A minibinder against a phosphoglycerate mutase

How does a small protein hold on to a surface where oily side chains, charged groups and backbone lie side by side? Covering a hydrocarbon can pay, but taking water from a polar group has a cost unless something replaces it. That was the problem at this site on a phosphoglycerate mutase from Steroidobacteraceae, which offered a strand edge flanked by helices and loops. Every structure I describe was computed, and every verdict on binding came from a predicted assessment of the interface, not from an experiment.

Here is the target: MEFFLIRHTAPAVVKGVCYGQTDVALAASAERDIQVALAPLPKFDRVYSSPAQRCLRLASALAQRDRSPLVLAPELQELNFGEWEQLPWAQIPREHSDPWAADTWNLAPPGGETEQALWTRVATWYRTASSTPASRCAVVAHGGSLRVLRCLILGRPVEDRWSWTLNWGEHARFEPV

And here is the starting binder, 71 residues long: VADVYDQLADLARNRNIRRFILWFLKPADDDEDAYSLEIEVRNGDGYSTITVEGSDLEKVLDRARQELRKR

In the starting model, the binder's first strand paired with the target's, F20 and L22 making backbone hydrogen bonds to target L72 and L70. Binder I21 lay against target V71, W23 against P69, and F24 against A63, Q64 and R67. From the binder's first helix, Y5 reached target R57, A12 touched P51 and L72, and R13 formed a salt bridge with D23. A loop residue, binder D33, made another with target R67. A script chose the mutations, and each mutant was built on the running best and compared with it.

We began with Y5E/R19P, and the prediction against the target was unfavorable. Binder Y5 had packed on target R57, while R19, in the first strand, had only grazed target L72. The mutant had no reliable docked arrangement, so there were no new contacts to read. Glutamate removes an aromatic face, and proline removes a backbone hydrogen bond donor next to the paired strand. Either could have been responsible, and neither was kept.

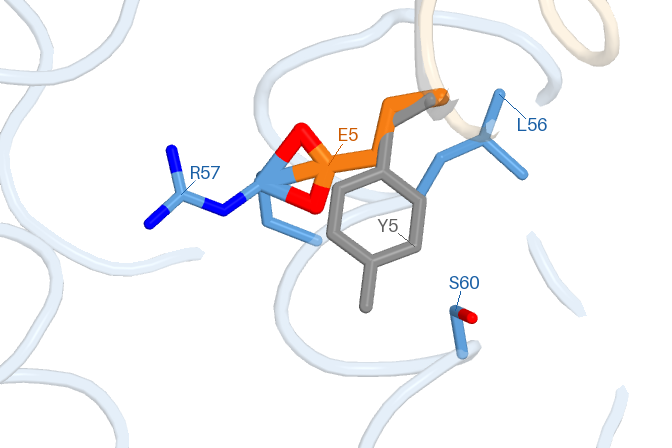
Y5E beside target L56, R57 and S60, with the old side chain in gray, the new one in orange and target residues in blue, as in the other close-ups. Throughout, dashed lines are the polar contacts of just the one model drawn; the text goes by what most predictions agree on, which may be fewer bonds.

Next came R13L, which was predicted to bind better than the running best. This helix position gave up its salt bridge with target D23 and packed on target P51 instead, while binder A12 lost its own contact with that proline. An exposed salt bridge competes with water and may be worth little, so I infer that covering the proline's hydrocarbon ring was a better use of the position. R13L was carried forward.

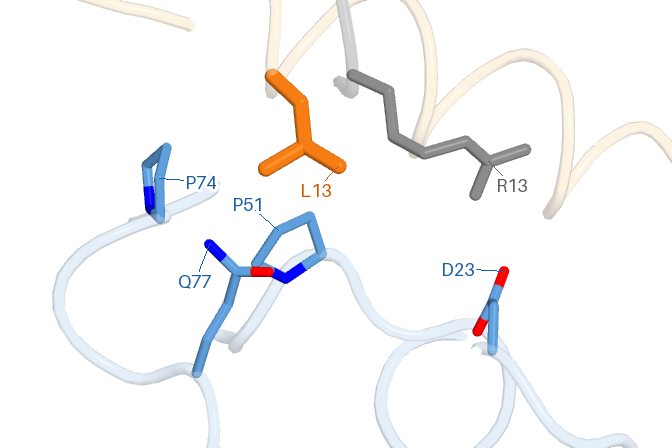
R13L with target D23, P51, P74 and Q77.

The F24I mutant lost predicted affinity. In the running best, this strand phenylalanine lay against target A63, Q64 and L70, whereas isoleucine reached only A63 and Q64. Elsewhere, binder A12 regained target P51 and binder D6 lost a hydrogen bond to target Q53. The shorter, branched side chain may have filled the space less well, and the phenylalanine stayed.

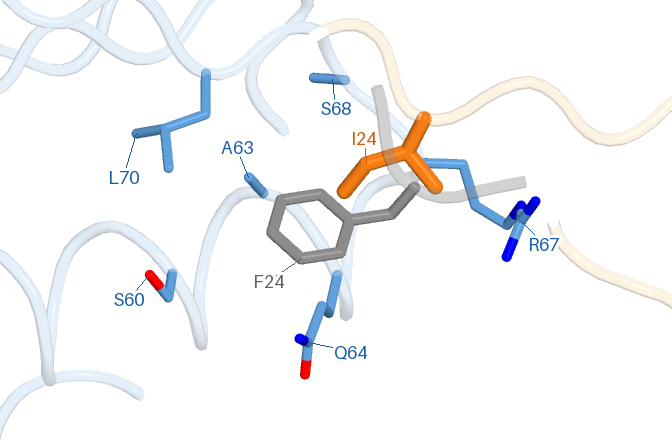
F24I with target S60, A63, Q64, R67, S68 and L70.

If F24Y were made, binding would probably be compromised, the calculation said. Tyrosine also kept target A63 and Q64 and lost L70, although it differs from phenylalanine only by a hydroxyl. So neither hydrophobicity nor an aromatic ring was enough on its own. The position seemed to favor phenylalanine's particular shape, and this mutant was dropped.

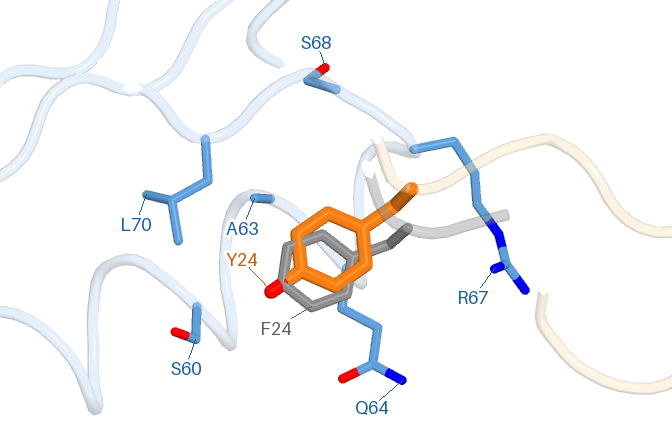
F24Y with target S60, A63, Q64, R67, S68 and L70.

For A12S, the predicted outcome against the running best was a loss. Alanine and serine both packed on target L72 from the binder's helix, so the contacts alone did not explain it. Plausibly a hydroxyl was a poor neighbor for leucine, and serine is also less comfortable in a helix. Alanine was retained.

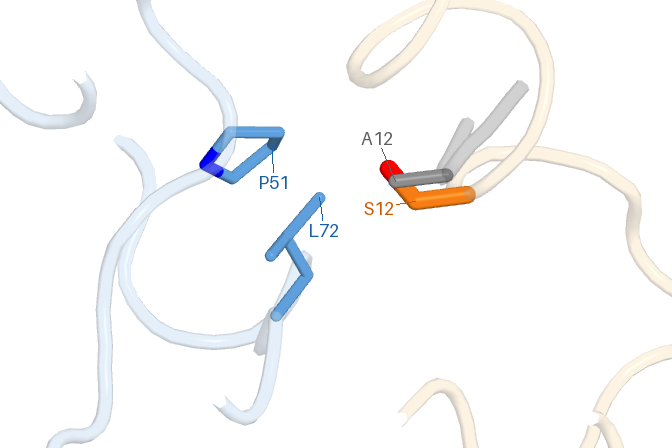
A12S with target P51 and L72.

Relative to the running best, A9R/D33N was predicted to bind better. Binder A9, in the helix, had touched target P51. Arginine kept that contact and also lay against target D23, forming a salt bridge with it. Binder D33 by this stage merely brushed target Q64, and asparagine there made no lasting contact. Arginine's hydrocarbon stem and charged tip suit a proline beside an aspartate, which makes it the tempting explanation, but the mutations were never separated. Both were carried forward.

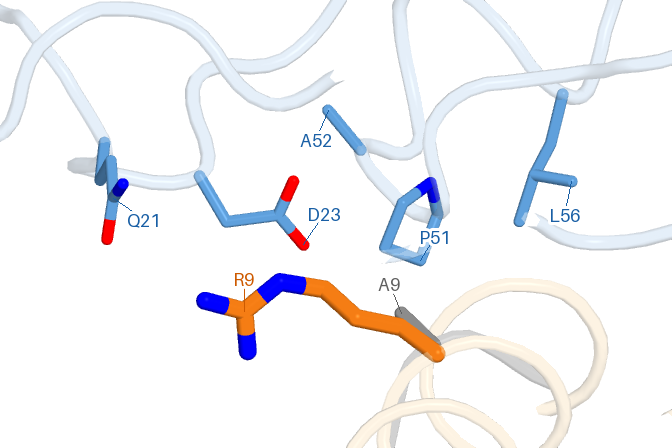
A9R with target Q21, D23, P51, A52 and L56.

Then came Y47W, and the prediction was favorable. This position, on the binder's third strand, had no persistent contact with the target as either tyrosine or tryptophan. The larger ring might have acted through the binder's own fold, but the interface offered no explanation. The tryptophan joined the running best.

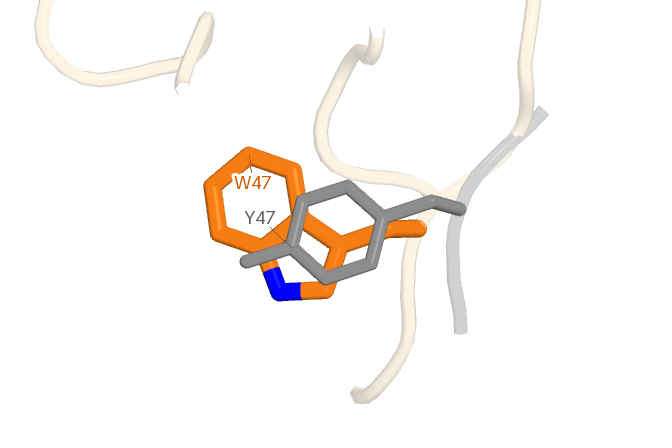
Y47W, with no target residue close enough to be drawn.

The L8M mutant was computed to bind the target better than the running best did. Leucine at this helix position had only just reached target L56 and L72, and methionine packed against both. Its longer, unbranched and flexible side chain presumably settled into a hydrophobic space that leucine could not fill. L8M was carried forward.

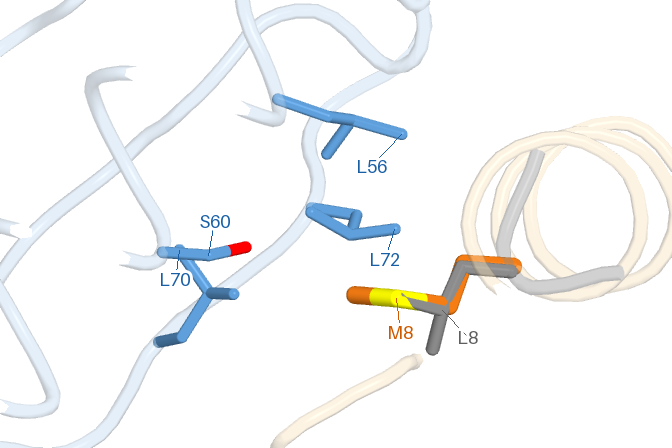
L8M with target L56, S60, L70 and L72.

The D10L/D62S mutant kept its predicted affinity. These positions, in the binder's first and second helices, made no sustained target contact before or after. Removing negative charge away from the interface apparently mattered little, at least in this combination, and the running best stood.

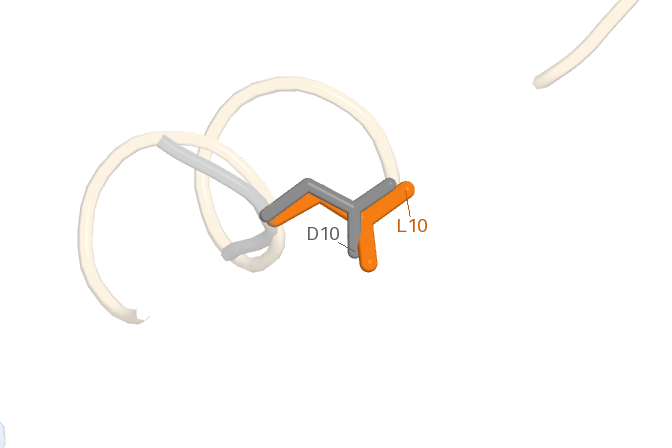
D10L, with no target residue near enough to be drawn.

Were D6E made, the model expected binding to be essentially untouched. Binder D6, in the first helix, sat close to the like charge of target D23, while glutamate had no stable target contact. You might expect a reward for escaping that repulsion, but perhaps it was weak, or perhaps keeping the negative charge changed too little. The aspartate stayed.

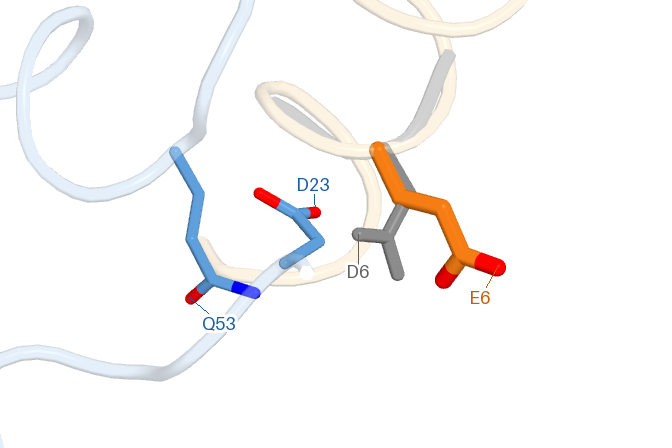
D6E with target D23 and Q53.

With the running best as the comparison, W23H was predicted to be a wash. Tryptophan and histidine both rested on target P69 from the binder's first strand. Flat rings stack well on proline, and the smaller one was apparently sufficient. The mutation was not adopted.

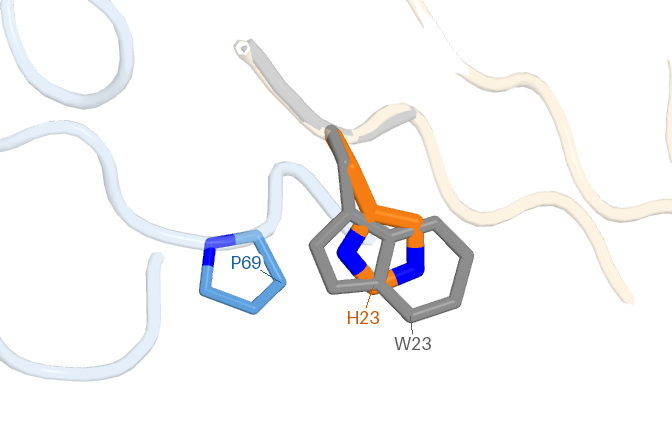
W23H with target P69.

Relative to the running best, A2L/R15P was expected to bind about the same. Both were loop positions in the binder, and neither engaged the target consistently with its old or new side chain. Even proline, which restricts the backbone, seemed to be tolerated here. The pair was left behind.

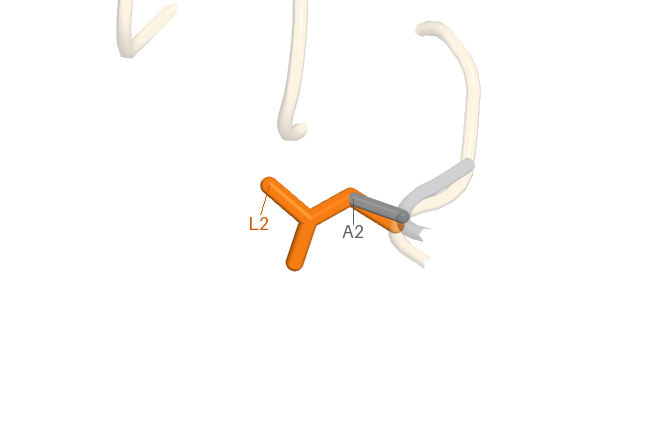
A2L, with no target residue close enough to be drawn.

N14D had no appreciable predicted effect against the target. This binder loop residue made no regular contact as either amide or acid, so the new charge presumably faced water. The running best was unchanged.

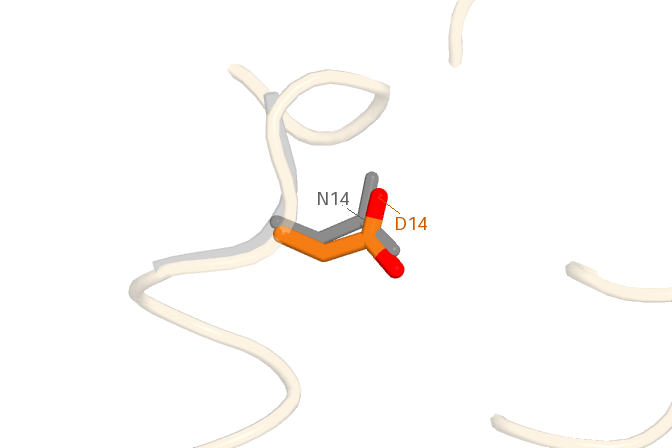
N14D, with no target residue near enough to be drawn.

The prediction had F20V binding much like the running best. Valine preserved both the backbone hydrogen bond and the packing with target L72. Nearby, binder A12 picked up target P51, while binder L13 lost a contact it had been making with target P74. Backbone pairing does not require a large side chain, and valine is at home in a strand, which may explain the tolerance. Phenylalanine was kept.

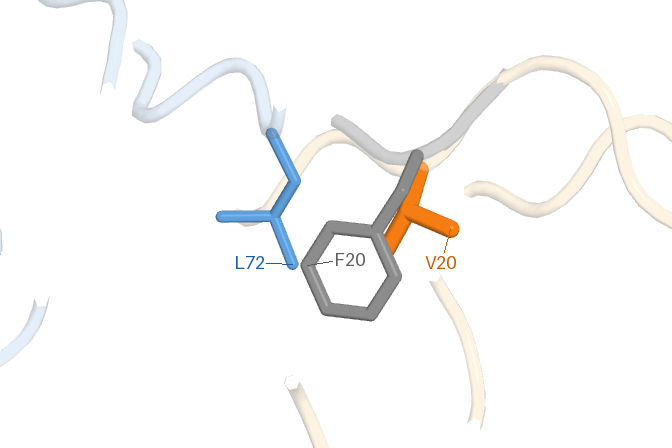
F20V with target L72.

The L13T/F24E mutant lost predicted affinity. Binder L13 had covered target P51 and P74, and threonine reached only P51. Binder F24, by now touching target A63 and Q64 but not L70, became a glutamate that touched only Q64. Both mutations traded hydrophobic surface for polar groups and shed packing. That agreed with the earlier results at these positions, though the cost could not be divided between them. Neither was kept.

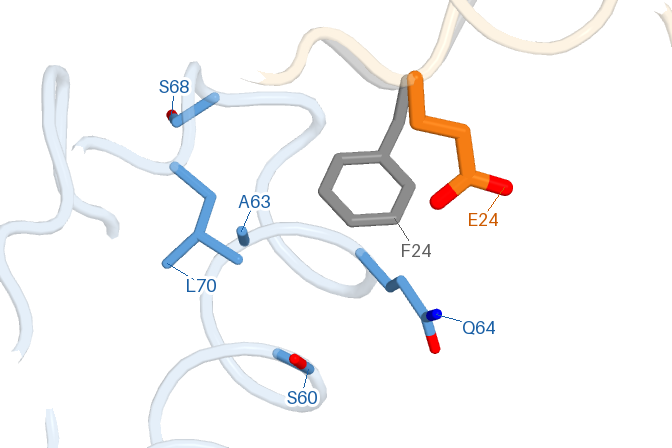
F24E with target S60, A63, Q64, S68 and L70.

The best design overall therefore carried L8M/A9R/R13L/D33N/Y47W. It was predicted to bind far better than the starting binder, and its interface was modelled with confidence.

Its sequence was: VADVYDQMRDLALNRNIRRFILWFLKPADDDENAYSLEIEVRNGDGWSTITVEGSDLEKVLDRARQELRKR

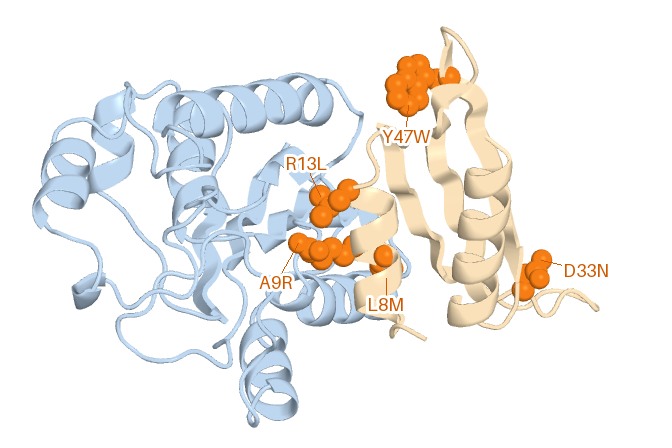
The whole final complex, with the target in pale blue, the binder in pale orange and the side chains that differ from the start as orange spheres.

So what did this target want? The predictions favored a binder strand paired with target L70 and L72 through positions 22 and 20, with I21 on target V71 and, in the final model, L25 and K26 meeting target R67. Along that strand, phenylalanine or valine served at 20, and tryptophan or histidine at 23. Position 24, against target A63 and Q64, preferred phenylalanine to everything else tried.

On the binder's helix, the predictions favored methionine at 8 for target L56 and L72, alanine at 12 beside L72, and leucine at 13 over P51 and P74. Y5 lay on target L56 and R57. Arginine at 9 spanned target P51 and D23, though it was only tested together with D33N, and tryptophan at 47 helped for reasons the contacts did not reveal. The things to avoid, on these predictions, were serine at 12, isoleucine or tyrosine at 24, and the combinations Y5E/R19P and L13T/F24E. More broadly, they favored keeping the hydrophobic contacts snug and free of added polar groups.